The target, a bacterial T/G mismatch-specific endonuclease, had this sequence: MSRIKSRDTKPEIRLRSLLHNLGYRFRLHRKDLPGNPDIVLPKYRKIIFVHGCFWHRHEGCKMAYKVKSNIEKWERKFSQNIRRDKTNKEKLIELGWDVHVIWECETKNDEILLRIINKIFQN

The starting design, a minibinder of 64 residues, had this one: GALTDFEAIVIEGFGVDPEEFYREFPNLTEADLKDPRVRRRLRRYLRQYMKEPDLDLLFDDDDQ

Co-folded model of the target and the binder:
């Protein structure tokens, strides 16, 4: 029994809504692909991850809050996520996917998000 | 401290509205962050902002 989870994050919902309104077809196929990609577009052979800026350490971003205590613990968690991101991207590229990242902060403004989507699909 | 960082991560790191957050959790303490019932309420509220693996990492105390 396949379940569509109602627990999608606000950034994911904003991206999916815009993609749908632009006429793009996409699927969620978390189980069978490295990294459980947020958006899979088989027609274009593209994958889009929506990265939270805090956990995935978006450089130069205010949302990548710099923790002030237990710094070594947090740095280990961040390093683990960054290494996992790289490994999953490499595996997906090996499987023939064109892999893209959209940061959470980039989903907050429709004009910025539309510009990014247009760049991803221009070719 | 741990509570201060938790609140800043939620508000600054994930863009949760501070007024809404403190209305939902008005007297949060550091001990509450380890209380299973409070954690369940926090997870239920925060899943609109964070994916489940992120919530697991946020509440993971095992690698002290």
């Amino acid at each position: 029994m396949s379940r569509i989870k109602s627990r999608d994050t606000k950034p994911e919902i904003r991206l999916r809504s815009l993609l749908h309104n632009l006429g793009y077809r996409f699927r969620l196929h978390r189980k069978d692909l490295p990294g459980n990609p947020d958006i899979v577009l088989p027609k274009y052979r593209k994958i889009i991850f929506v990265h939270g800026c805090f956990w995935h350490r978006h450089e130069g971003c205010k949302m990548a809050y710099k923790v002030k205590s237990n710094i070594e613990k947090w740095e280990r968690k961040f390093s683990q996520n960054i290494r996992r991101d790289k490994t999953n991207k490499e595996k997906l590229i090996e499987l023939g996917w064109d892999v893209h990242v959209i940061w959470e902060c980039e989903t907050k403004n429709d004009e910025i998000l539309l510009r990014i989507i247009n760049k991803i699909f221009q070719n | 401290g741990a509570l201060t960082d938790f609140e800043a991560i939620v508000i600054e790191g994930f863009g949760v509205d501070p007024e809404e957050f403190y209305r939902e959790f008005p007297n949060l303490t550091e001990a509450d962050l380890k209380d299973p019932r409070v954690r369940r309420r926090l997870r239920r509220y925060l899943r609109q902002y964070m994916k489940e693996p992120d919530l697991d990492l946020l509440f993971d105390d095992d690698d002290q």

The site combined aromatic and charged surfaces. The binder's first helix lay against target F54, W55, W74 and the loop from Y65 to S69, while its C-terminal portion met target R7, K10, E12, D38, W55 and K77. All structures and binding effects described here were computed, not measured. In each round, a script edited the best design so far, termed the template.

Round 1 changed R to V at position 47, where the arginine sat near the like charge of target R7. Carrying this edit, the binder was probably no different in strength from the template. The valine reached target I4, but neither this contact nor relief of the repulsion seemed to matter, and the edit was not kept.

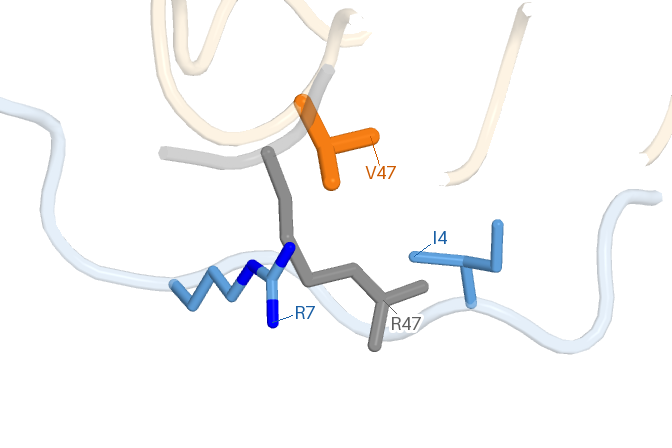
R to V at position 47 beside target I4 and R7, with the old side chain gray, the new one orange and target residues blue. In every panel, a dashed line is a polar contact in that particular model; only those that persist from model to model count as bonds in the text.

Round 2 changed R to E at position 47, Y to Q at 49 and E to P at 52. Binder Y49 had hydrogen-bonded to target K10, and E52 had formed a salt bridge with target R7. With these edits, the binder was expected to bind about as tightly. Both interactions disappeared, but P52 settled against target W55 and binder M50 gained packing, perhaps in compensation.

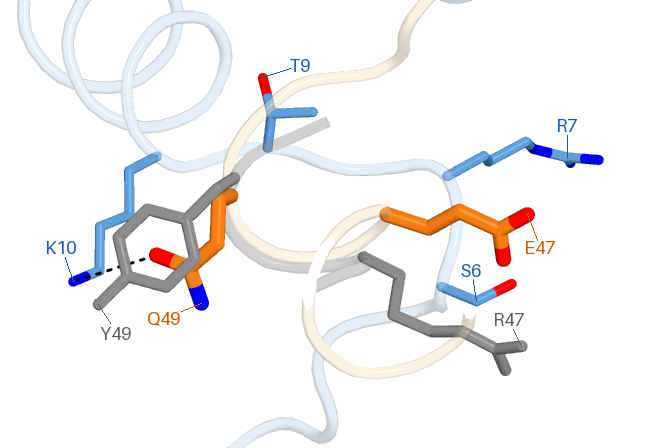
Y to Q at position 49 and R to E at 47, with target S6, R7, T9 and K10.

Round 3 changed A to L at position 8, D to N at 54 and D to G at 61. The old residues touched target Y65, W55 and, marginally, K73, respectively. Once these edits were introduced, binding was predicted to weaken. No reliable pose emerged to show why.

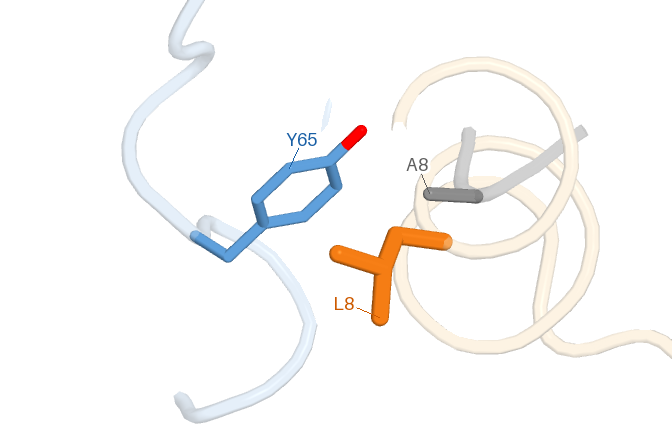
A to L at position 8, with target Y65.

Round 4 changed E to R at position 12, F to W at 14 and Y to F at 49. Binder E12 had grazed target K62, M63 and Y65, F14 had rested on target F54 and W55, and Y49 had bonded to target K10. After these edits, the computed affinity was lower. The placement was uncertain, so crowding by tryptophan and loss of the tyrosine hydroxyl remained only possible causes.

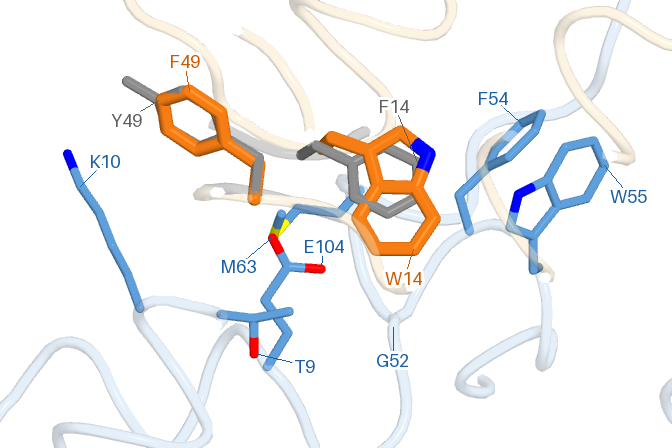
F to W at position 14 and Y to F at 49, with target residues including K10, F54 and W55.

Round 5 changed R to Y at position 47, near target R7, and L to H at 58, where leucine brushed target W55 and W74. The binder with these edits was predicted to underperform the template. It could not be placed with confidence, although polar histidine may have suited the tryptophans poorly.

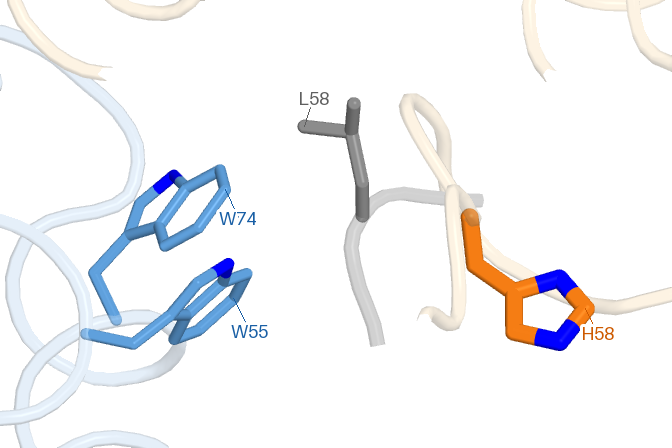
L to H at position 58, overlaid on the earlier pose, with target W55 and W74.

Round 6 changed D to W at position 5 and Y to E at 49. The aspartate had hydrogen-bonded to target Y65, S69 and the backbone of K68 and S69, and the tyrosine to target K10. Carrying both edits, the design was probably a weaker binder. No dependable pose was found, but tryptophan presumably could not replace a carboxylate in that network.

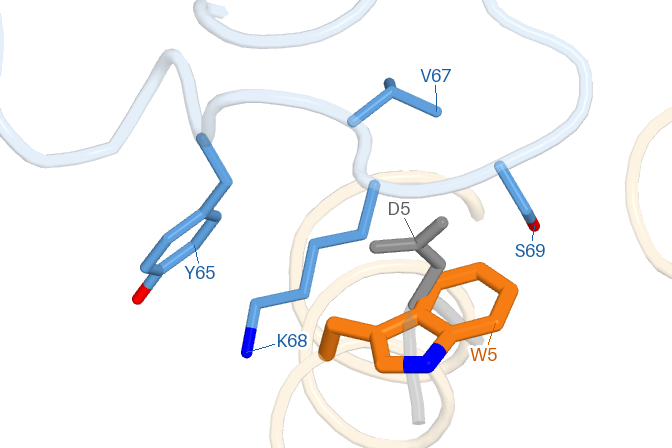
D to W at position 5, with target Y65, V67, K68 and S69.

Round 7 changed D to E at position 5, within the same network. With this edit, the binder was expected to bind about as tightly as the template. Glutamate kept the hydrogen bonds, suggesting that the target loop accepted a carboxylate at either length.

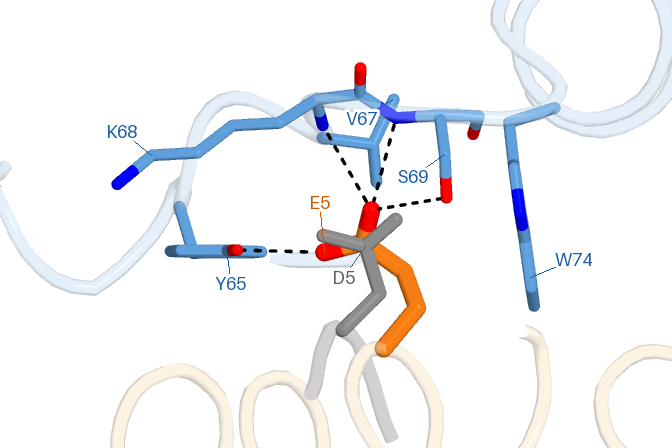
D to E at position 5, with target Y65, V67, K68, S69 and W74.

Round 8 changed T to S at position 4 and L to F at both 28 and 58. The first two lay in loops without steady target contact, while L58, in the fifth helix, only skimmed target W55 and W74. When these edits were introduced, predicted binding improved, and all three entered the template. F58 now packed against both tryptophans, and binder M50 and D54 gained contacts. The broad aromatic ring was the likeliest contributor, although this round did not isolate it.

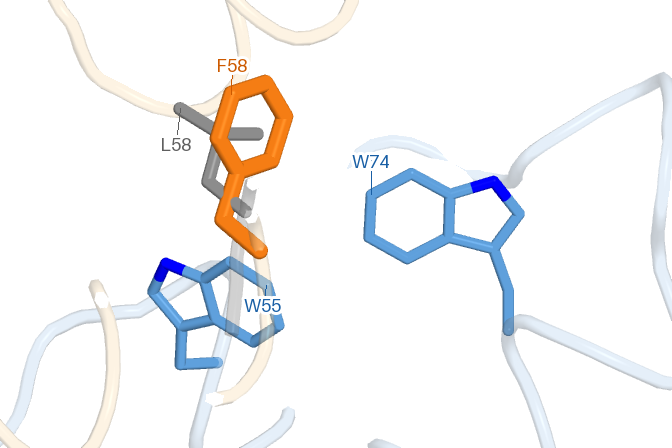
L to F at position 58, with target W55 and W74.

Round 9 changed E to F at position 12 and P to W at 53. The glutamate had lightly touched target K62, M63 and Y65, and the proline target R84. After these edits, the modelled affinity was higher, and both were carried forward. In a shifted pose, F12 lay against target M63 and Y65, and W53 against target G35, N36 and R84. Either ring may have helped by covering surface that had scarcely been used.

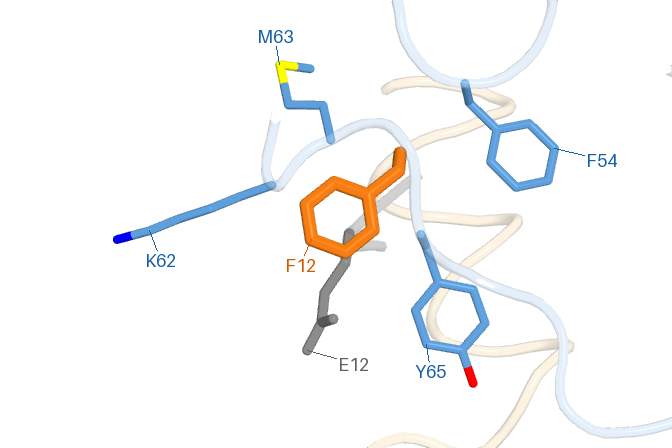
E to F at position 12, with target F54, K62, M63 and Y65.

Round 10 changed W to D at position 53, F to I at 58 and D to S at 62. The rings had made the contacts just described, and D62 had paired with target R76. The binder with these edits was predicted to fall far short of the template. The pose moved, and the salt bridge and the packing at 53 were lost. I58 still met both target tryptophans but lacked the backbone hydrogen bond to target K77. Any of these losses could have contributed.

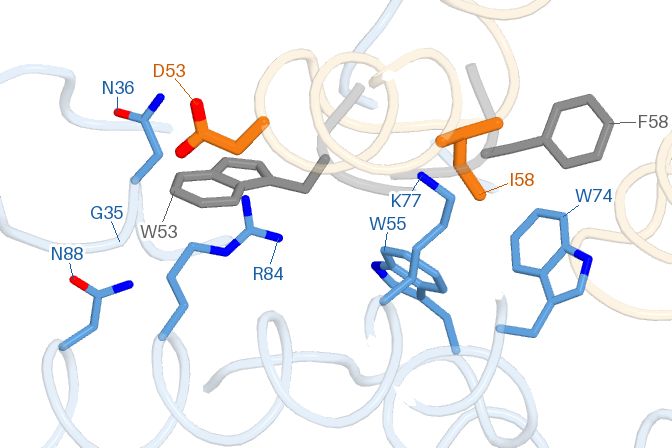
F to I at position 58 and W to D at 53, with target residues including W55, W74, K77 and R84.

Round 11 changed A to L at position 8, M to L at 50 and L to G at 57. The alanine had touched target Y65, the methionine target W55, and the leucine target W55, K77 and N81. Carrying these edits, the design was probably a far weaker binder. It had no trustworthy pose; glycine may have destabilized the fifth helix, or L8 may have crowded target Y65.

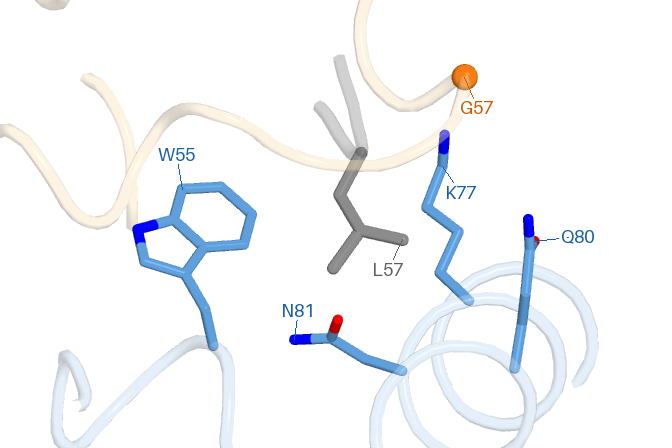
L to G at position 57, overlaid on the earlier pose, with target W55, K77, Q80 and N81.

Round 12 changed W to Y at position 53, which lay on target G35, N36 and R84, and D to Y at 54, which contacted target W55 and H56. With these edits, the binder was expected to bind about as tightly, and the template stood. Y53 hydrogen-bonded to target N81, while Y54 kept the aspartate's partners and added target G52, possibly offsetting packing lost elsewhere.

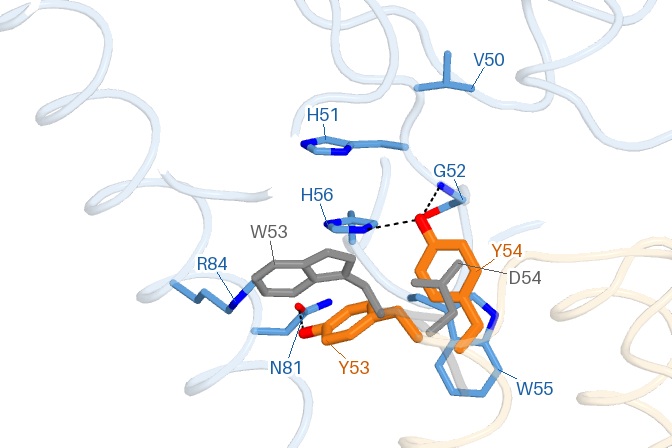
D to Y at position 54 and W to Y at 53, with target residues including G52, W55, H56 and N81.

Round 13 changed D to E at position 5, F to I at 12 and F to L at 58. The first two residues had engaged the target loop around Y65, and the third the target's tryptophan pair. With these edits introduced, binding was predicted to weaken greatly. E5 kept its hydrogen bonds in a shifted pose, but I12 lost target M63 and L58 hardly reached the tryptophans, which pointed to the missing rings.

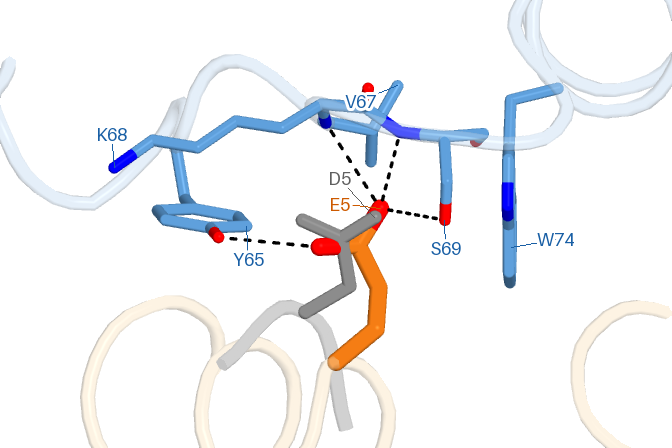
D to E at position 5, with target Y65, V67, K68, S69 and W74.

Round 14 changed F to I at position 14, by then only grazing target W55, and D to T at 54, which contacted target W55 and H56. After these edits, the computed affinity was much lower. I14 met target F54, and T54 lost the hydrogen bond to target H56. The pose also shifted, separating binder D5 from target Y65, so the cost may have arisen partly at a distance.

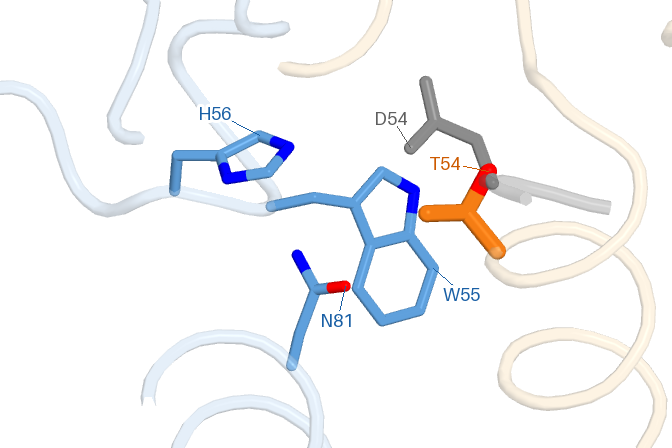
D to T at position 54, with target W55, H56 and N81.

Round 15 changed only F to L at position 58, where the ring lay on target W55 and W74 and the backbone bonded to target K77. The binder with this edit was predicted to underperform the template by a wide margin. Leucine made only glancing contact with all three, the pose moved, and binder M50, K51 and L57 lost contacts. This isolated the value of F58, whose ring probably held the surrounding segment in place.

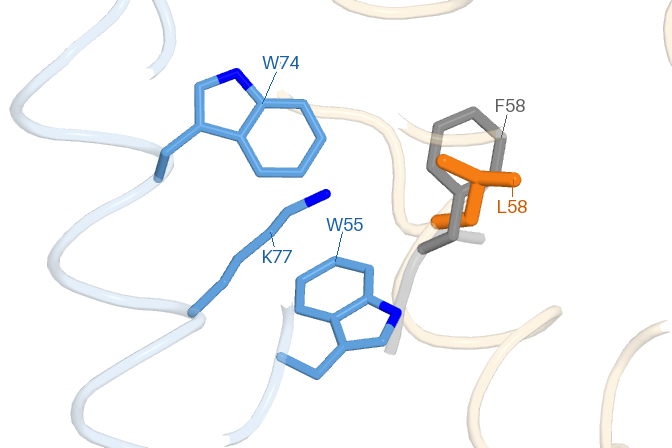
F to L at position 58, with target W55, W74 and K77.

Round 16 changed F to L at position 6, a first-helix residue with no steady target contact. Carrying this edit, the design was probably a stronger binder, and it became the template. L6 likewise stayed clear of the target, but binder D17 and E20 gained hydrogen bonds to target S6. The effect seemed indirect, perhaps through altered packing within the binder.

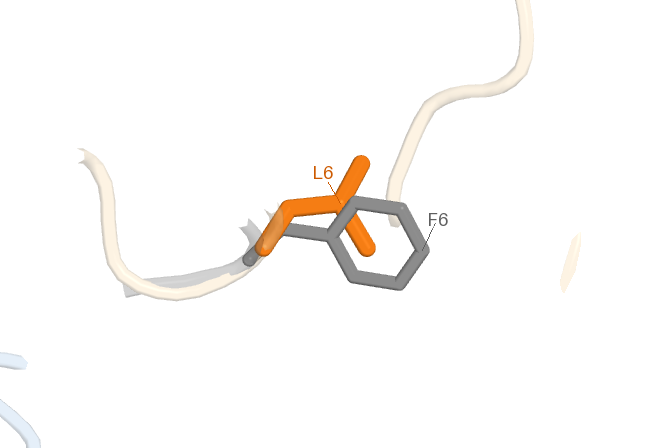
F to L at position 6, with no target residue near enough to be drawn.

Round 17 changed L to E at position 3, whose backbone bonded to target Y65 and K68, and E to G at 20, which bonded to target S6. With these edits, the binder was expected to bind far less tightly. No convincing pose remained. Glycine may have loosened the second helix, but its effect could not be separated from that of E3.

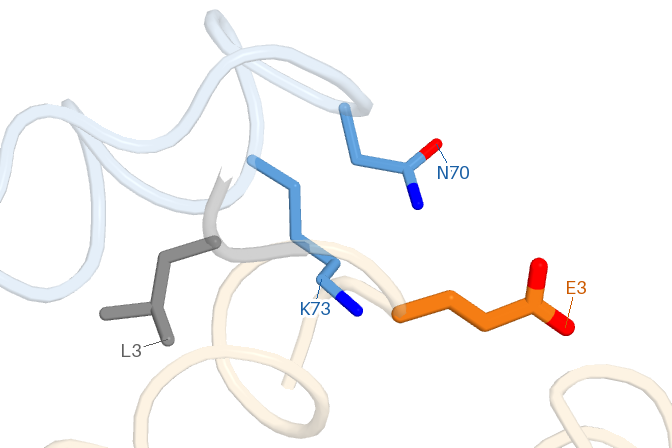
L to E at position 3, overlaid on the earlier pose, with target N70 and K73.

Round 18 changed W to E at position 53, D to E at 54 and L to A at 57. The tryptophan had contacted target G35, N81 and R84, the aspartate target W55, and the leucine target W55, K77 and N81. Once these edits were introduced, predicted binding stayed about the same, and the template was retained. E53 made little contact, but E54 and A57 still met target W55. The shifted pose lost the bonds to target S6 and paired binder K51 with target E12, a possible compensation.

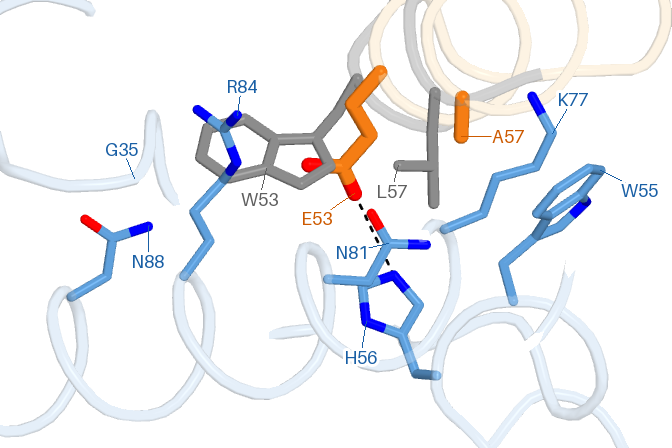
L to A at position 57 and W to E at 53, with target residues including W55, K77, N81 and R84.

The best design overall was therefore that of round 16, predicted to bind far more tightly than the start. It carried T to S at position 4, F to L at 6, E to F at 12, P to W at 53, and L to F at 28 and 58.

Its sequence was: GALSDLEAIVIFGFGVDPEEFYREFPNFTEADLKDPRVRRRLRRYLRQYMKEWDLDLFFDDDDQ

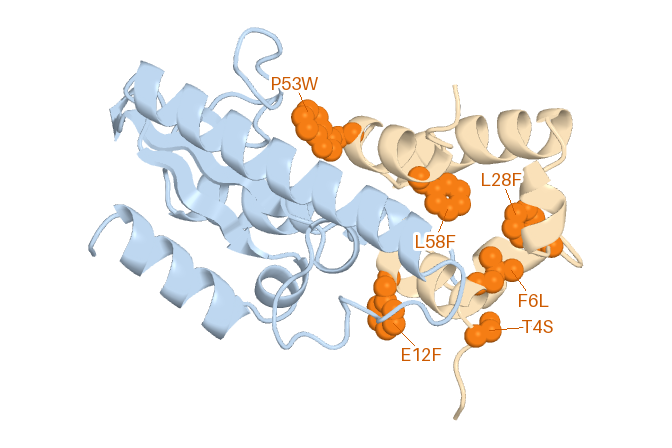
The final complex, with the target pale blue, the binder pale orange and side chains that differ from the start as orange spheres.

The predictions most clearly favored phenylalanine at binder position 58, against target W55 and W74. At the target loop from M63 to S69, they favored a carboxylate at position 5 and, on the evidence of combined edits, an aromatic ring at 12 and a small residue at 8. Leucine was preferred to phenylalanine at 6, outside the interface, whereas positions 47 and 53 accepted quite different side chains. The predictions argued most firmly against leucine at 58. Less conclusively, since other edits accompanied them, they disfavored tryptophan at 5, replacement of binder F14, and glycine at the helical positions 20 and 57.